# Designing a minibinder for a DUF4412 protein

The target is a DUF4412 domain-containing protein from Acetobacteraceae.

Target sequence: MSRHLVWLAAFACGASVAAHADETPRLIPARDVDVTYQALIGGKMVRERVRWLAADEIERIDVPGRAYMLIDHRNHRTDIVDAKTRSVIETVNPLAGEIADLKDAQFTRLGAERVAKHDCMAWKAVLPGAVTRELCLTEEGVLLREKNDDQTVIEAVKVRFGQLSAKLFDIPLNYQAAPNGNLIAIPPYGP

Starting 65-residue minibinder: MLGFEKLSKGLTWWEYRKFAPLLAKFVLELLDLEEENEDEEDEEERERKIEERFEELIELFEKSV

All structures and outcomes here come from comparing computed predictions, not from measurements.

## Step 1: R17H, L23A, S64G

Judge the R17H, L23A, S64G variant: does predicted binding drop from the baseline, the best design so far?

Result: Yes, sharply, and no reliable placement emerges. In the baseline, binder R17 forms a salt bridge with target E59 and lies against target Y37 and V50. Binder S64 hydrogen-bonds to target G42's backbone, while binder L23 makes no lasting contact. Shorter, mostly uncharged histidine may fail to replace the bridge.

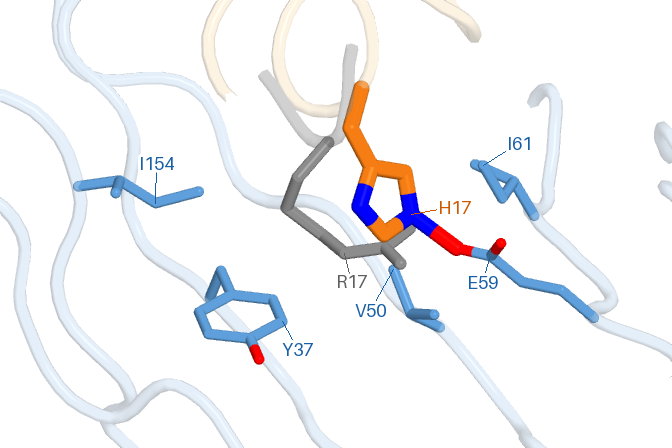
R17H near target Y37, V50 and E59, with the old side chain gray, the new one orange and target residues blue. Each close-up shows one of several predicted models, with close polar atoms joined by dashes; the description keeps to bonds found in a majority of the models.

## Step 2: W14V, R48W

Is the binder predicted to bind better with W14V and R48W?

Result: No, much worse, and its position becomes uncertain. Binder W14 normally rests among target L27, L102, L127 and L135, a hydrophobic patch that valine may be too small to fill. Binder R48 has no regular target partner, but its replacement could also contribute.

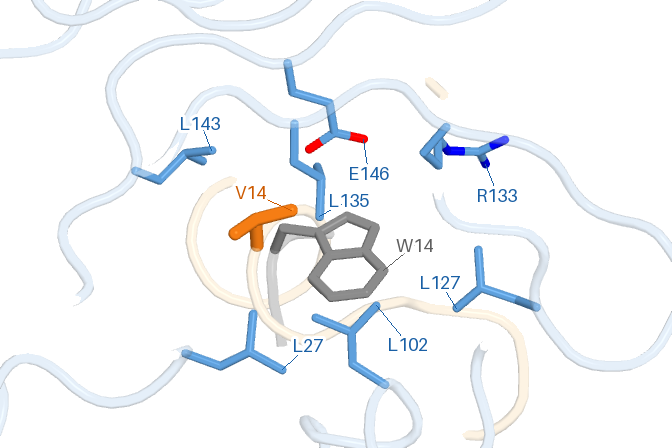
W14V near target L27, L102, L127 and L135.

## Step 3: K9M, A24V, L60K

Do K9M, A24V and L60K compromise predicted binding?

Result: Yes, severely, leaving no dependable pose. In the baseline, binder A24 fits against target M69 and I80, binder L60 touches target I41, and binder K9 has no steady partner. Branched valine might crowd the alanine's site, or lysine might suit its nonpolar neighbor poorly.

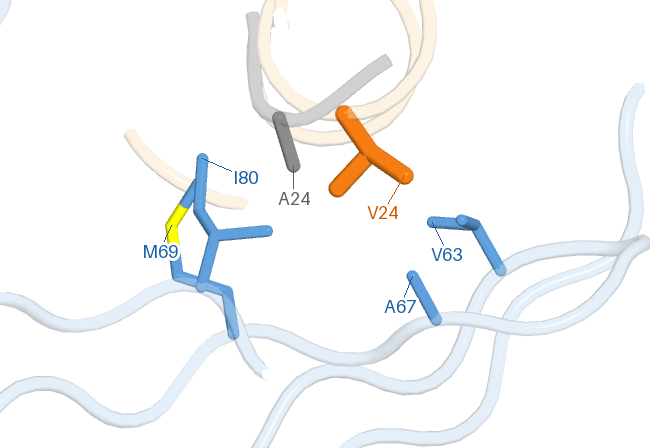
A24V near target V63, M69 and I80.

## Step 4: K18D, A20T, L22F

Classify the effect of K18D, A20T and L22F on predicted affinity: enhancing, neutral or detrimental?

Result: Detrimental. Binder K18 lies along target A39 and I41 and hydrogen-bonds to target L40's backbone; the short, acidic aspartate meets target M1 instead. Binder T20 only grazes the target, like the alanine, and binder F22 still touches target I41. The pose moves and binder R17 loses its bridge to target E59, which plausibly adds to the cost.

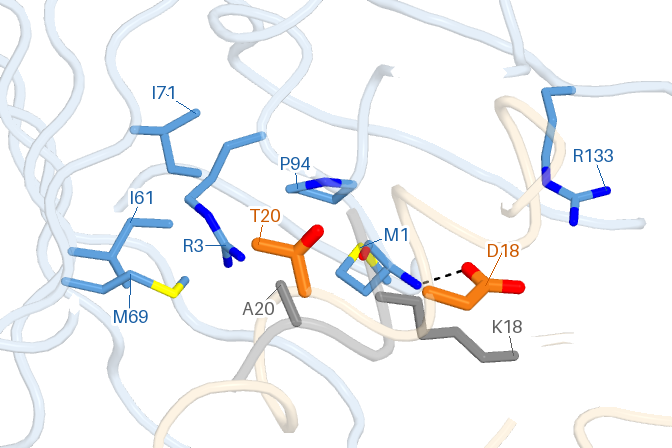
K18D and A20T near target M1, I61 and M69, with the earlier binder overlaid on the variant's pose.

## Step 5: S8L, Y16F

With S8L and Y16F, does modelled binding drop?

Result: No, it climbs. Binder position 8, previously without a steady partner, now meets target L95. Binder position 16 keeps target L95 and trades polar target N93 for I99. Both substitutions remove a hydroxyl, which probably suits this greasy surface, and both enter the baseline.

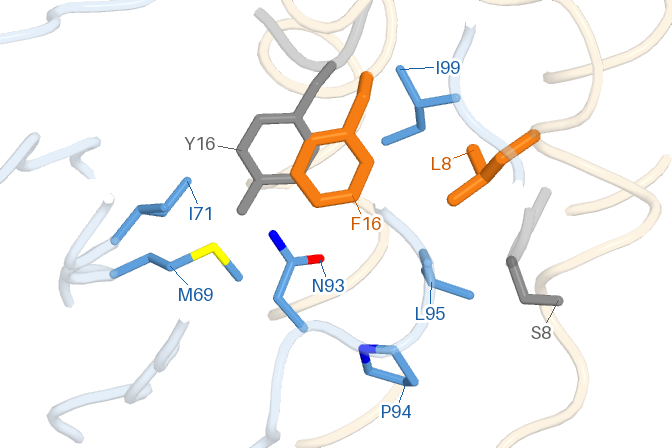
Y16F and S8L near target N93, L95 and I99.

## Step 6: E5K, R17L

Do E5K and R17L improve predicted binding?

Result: No, it is far worse. Binder position 5 has no lasting contact either way. Binder L17 retains packing against target Y37, V50 and I61, but loses arginine's hydrogen bond to target Y37 and bridge to target E59, and the pose shifts. Nonpolar contact alone seems insufficient here.

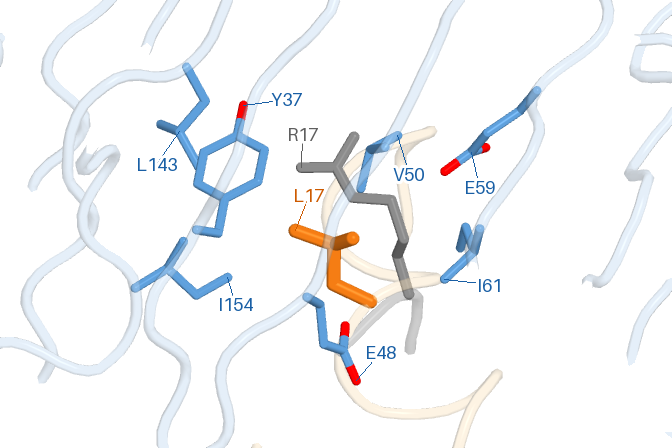
R17L near target Y37, V50, E59 and I61.

## Step 7: T12I, L60N

Is predicted binding compromised by T12I and L60N?

Result: No, it roughly matches the baseline, which stays. Binder position 12 exchanges a hydrogen bond with target E146 for packing against target L102 and R133, perhaps an even trade. Binder N60 sits against target G42, which the leucine only brushes.

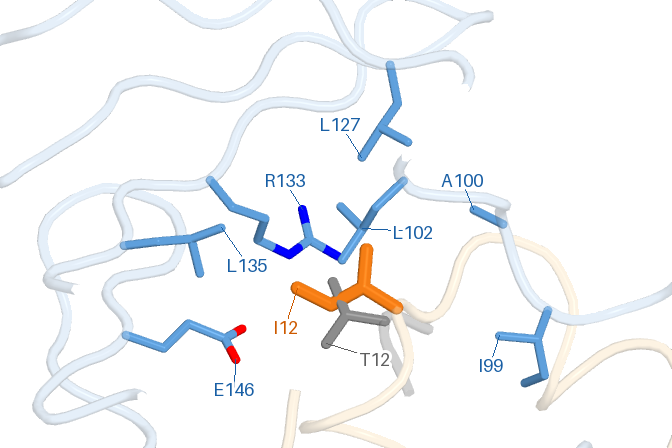
T12I near target L102, R133 and E146.

## Step 8: K6L, R17E, L22R

Are K6L, R17E and L22R predicted to be enhancing, neutral or detrimental?

Result: Strongly detrimental, with no trustworthy pose. R17E puts a negative charge where the baseline pairs with target E59, so repulsion is likely. L22R also charges a side chain that rests on target I41. Binder K6 has no regular contact to lose.

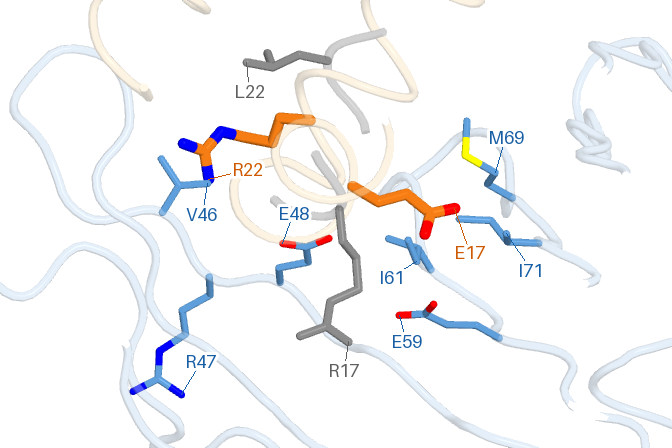
R17E and L22R near target E48, E59 and I61, with the variant overlaid on the baseline pose.

## Step 9: W14Y, F16M

Judge the W14Y, F16M variant: does computed binding fall?

Result: No, it holds about steady, and neither substitution is kept. Binder Y14 preserves tryptophan's contacts with target L102, L135 and L143 and hydrogen-bonds to target L27's backbone. Binder M16 touches target L95 and I99 more lightly than phenylalanine. The patch around binder position 14 apparently does not require tryptophan.

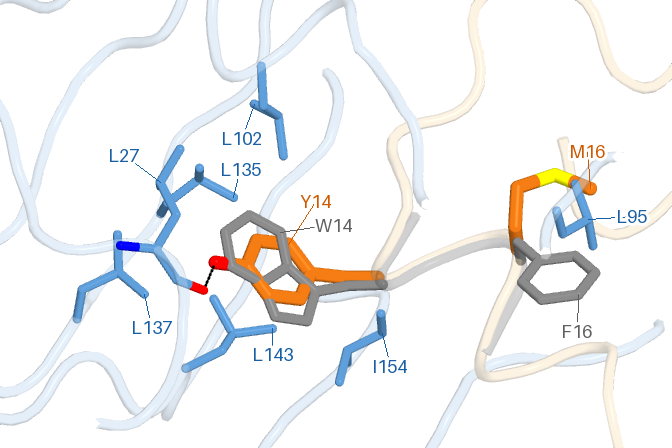
W14Y and F16M near target L27, L95, L102 and L135.

## Step 10: E5Q, L11M, W13Y

Is the binder expected to bind better with E5Q, L11M and W13Y?

Result: Yes, better, and all three join the baseline. Binder Y13 keeps tryptophan's contacts with target H73 and I99, adds target E98 and L102, and hydrogen-bonds to target E59. That hydroxyl bond may help, though no variant isolates it. Binder position 11 swaps a backbone bond with target A100 for light contact with target A96, and binder position 5 still lacks a partner.

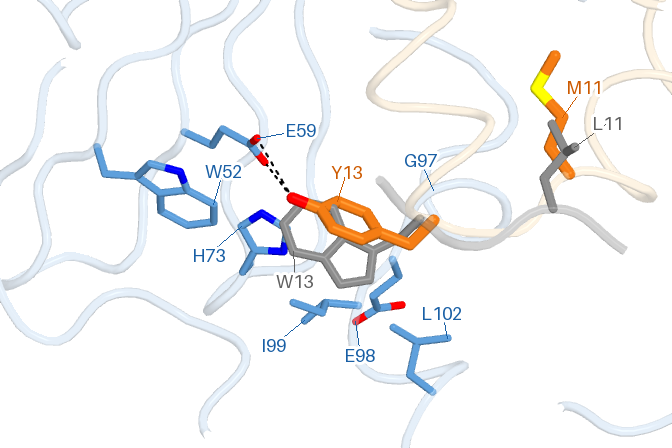
W13Y and L11M near target E59, H73, I99 and L102.

## Step 11: L8S, S64L

Do L8S and S64L compromise modelled binding?

Result: Yes, badly. Binder position 8 loses its faint contact with target A96. Binder L64 still touches target I41 but lacks serine's hydrogen bond to target G42's backbone. The pose shifts, also separating binder K18 from target I41. The serine may help anchor this edge of the interface.

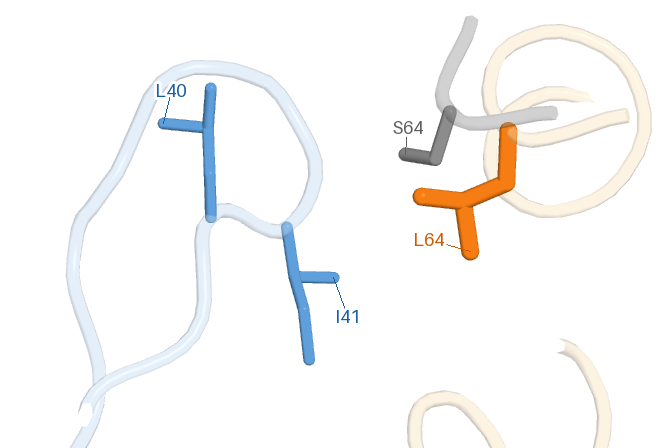
S64L near target L40 and I41, with the earlier binder overlaid on the variant's pose.

## Step 12: F4Y, L8F, V27Q

Classify F4Y, L8F and V27Q by predicted effect: enhancing, neutral or detrimental?

Result: Neutral, so the baseline stands. Binder Y4 and F8 meet target P187, replacing contacts with target I186 and A96. Binder Q27 retains valine's contact with target I80, and binder Y4 and Q27 hydrogen-bond to the backbones of target A185 and I184, respectively. The pose moves and binder F16 leaves target M69 and I71, so gains and losses may cancel.

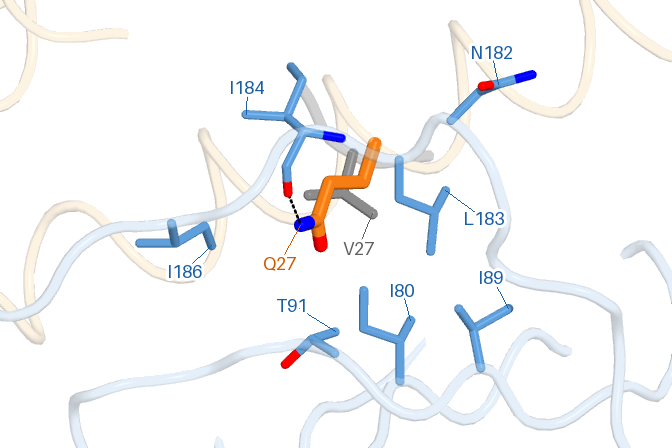
V27Q near target I80, I184 and I186.

## Step 13: L8Y, R17Y, E51L

With L8Y, R17Y and E51L, does predicted binding drop?

Result: Yes, steeply. Binder Y17 keeps arginine's contact with target I61 but trades target Y37 for I71, while binder F16 loses target M69 and I71. Binder position 8 moves from target A96 to L95, and binder position 51 from target Y189 to P187. The uncharged ring at 17 may disrupt neighboring packing.

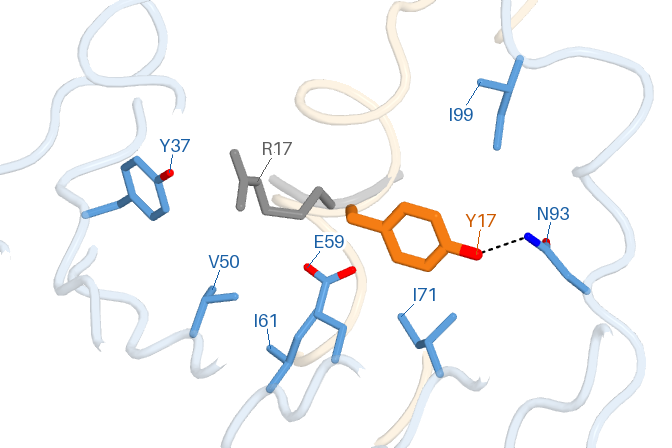
R17Y near target Y37, E59, I61 and I71.

## Step 14: F4Y, E15Y, L31E

Does the binder bind better in the prediction with F4Y, E15Y and L31E?

Result: No, far worse, and it cannot be placed reliably. E15Y removes a salt bridge with target R133, and L31E puts a charge where leucine meets target I89. These are likelier causes than F4Y, which alters the ring beside target I186 but is tolerated in step 12.

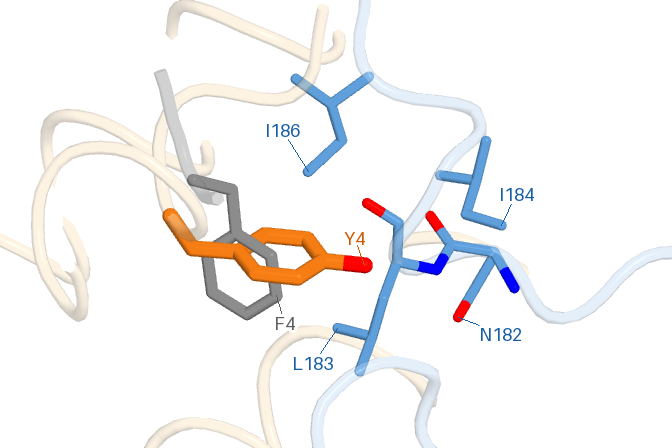
F4Y near target I184 and I186, with the variant overlaid on the baseline pose.

## Step 15: W14L, L23I

Do W14L and L23I compromise predicted binding?

Result: No, they improve it, and both are kept. Binder L14 retains target L102 and L135, gives up target L143, and gains target R133 and E146. Binder position 23 has no steady contact before or after. Leucine may fit the patch more comfortably than tryptophan while reaching farther than valine, though L23I could help indirectly.

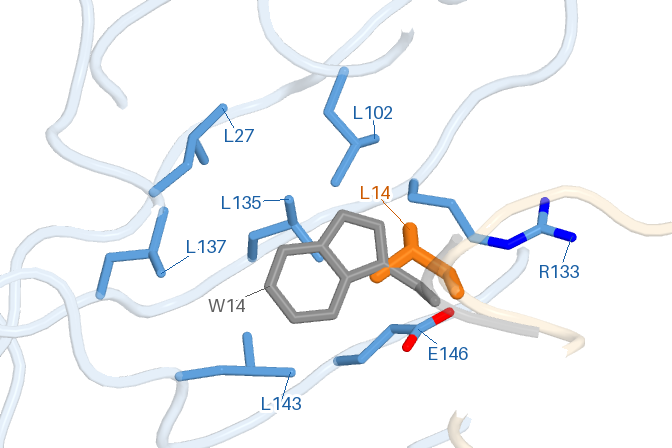
W14L near target L102, R133, L135 and E146.

## What this target wants

The best design carries E5Q, S8L, L11M, W13Y, W14L, F16 in place of Y16, and L23I. It is predicted to bind far better than the start, with a confidently modelled interface.

Final sequence: MLGFQKLLKGMTYLEFRKFAPLIAKFVLELLDLEEENEDEEDEEERERKIEERFEELIELFEKSV

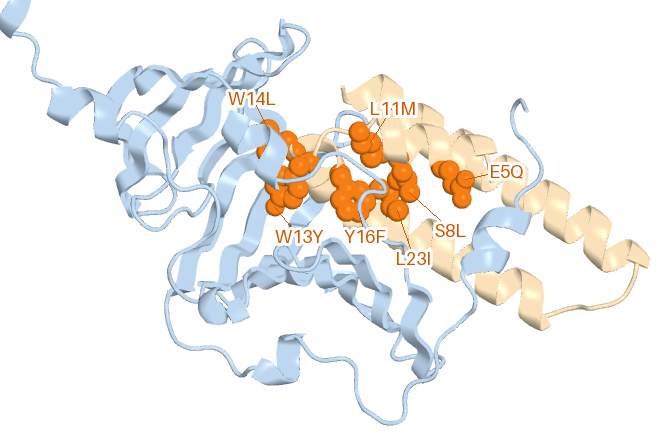
The final complex, with the target pale blue, the binder pale orange and side chains that differ from the start as orange spheres.

The binder's second helix carries most of the interface. The predictions favor binder R17 and Y13 engaging target E59, with hydrophobic side chains nearby: binder L14 against target L102 and L135, and binder F16 against target M69 and I71. Further along, small binder A20 and A24 and larger L22, L28 and L31 cover target strand residues, including I41, I61, I80 and I89.

Around this core, the favored design has binder L8 against target L95, binder K18 and S64 bonding to the target backbone, and salt bridges from binder E15 to target R133 and from binder D32 to target R66 and K84.

Because substitutions come in groups, the warnings are inferences. Above all, the predictions argue against replacing binder R17, since every variant that does so fares far worse. They also disfavor replacing binder S64, valine at binder position 14 or 24, acid at 18, losing the acid at 15, and charges at hydrophobic binder positions 22 and 31.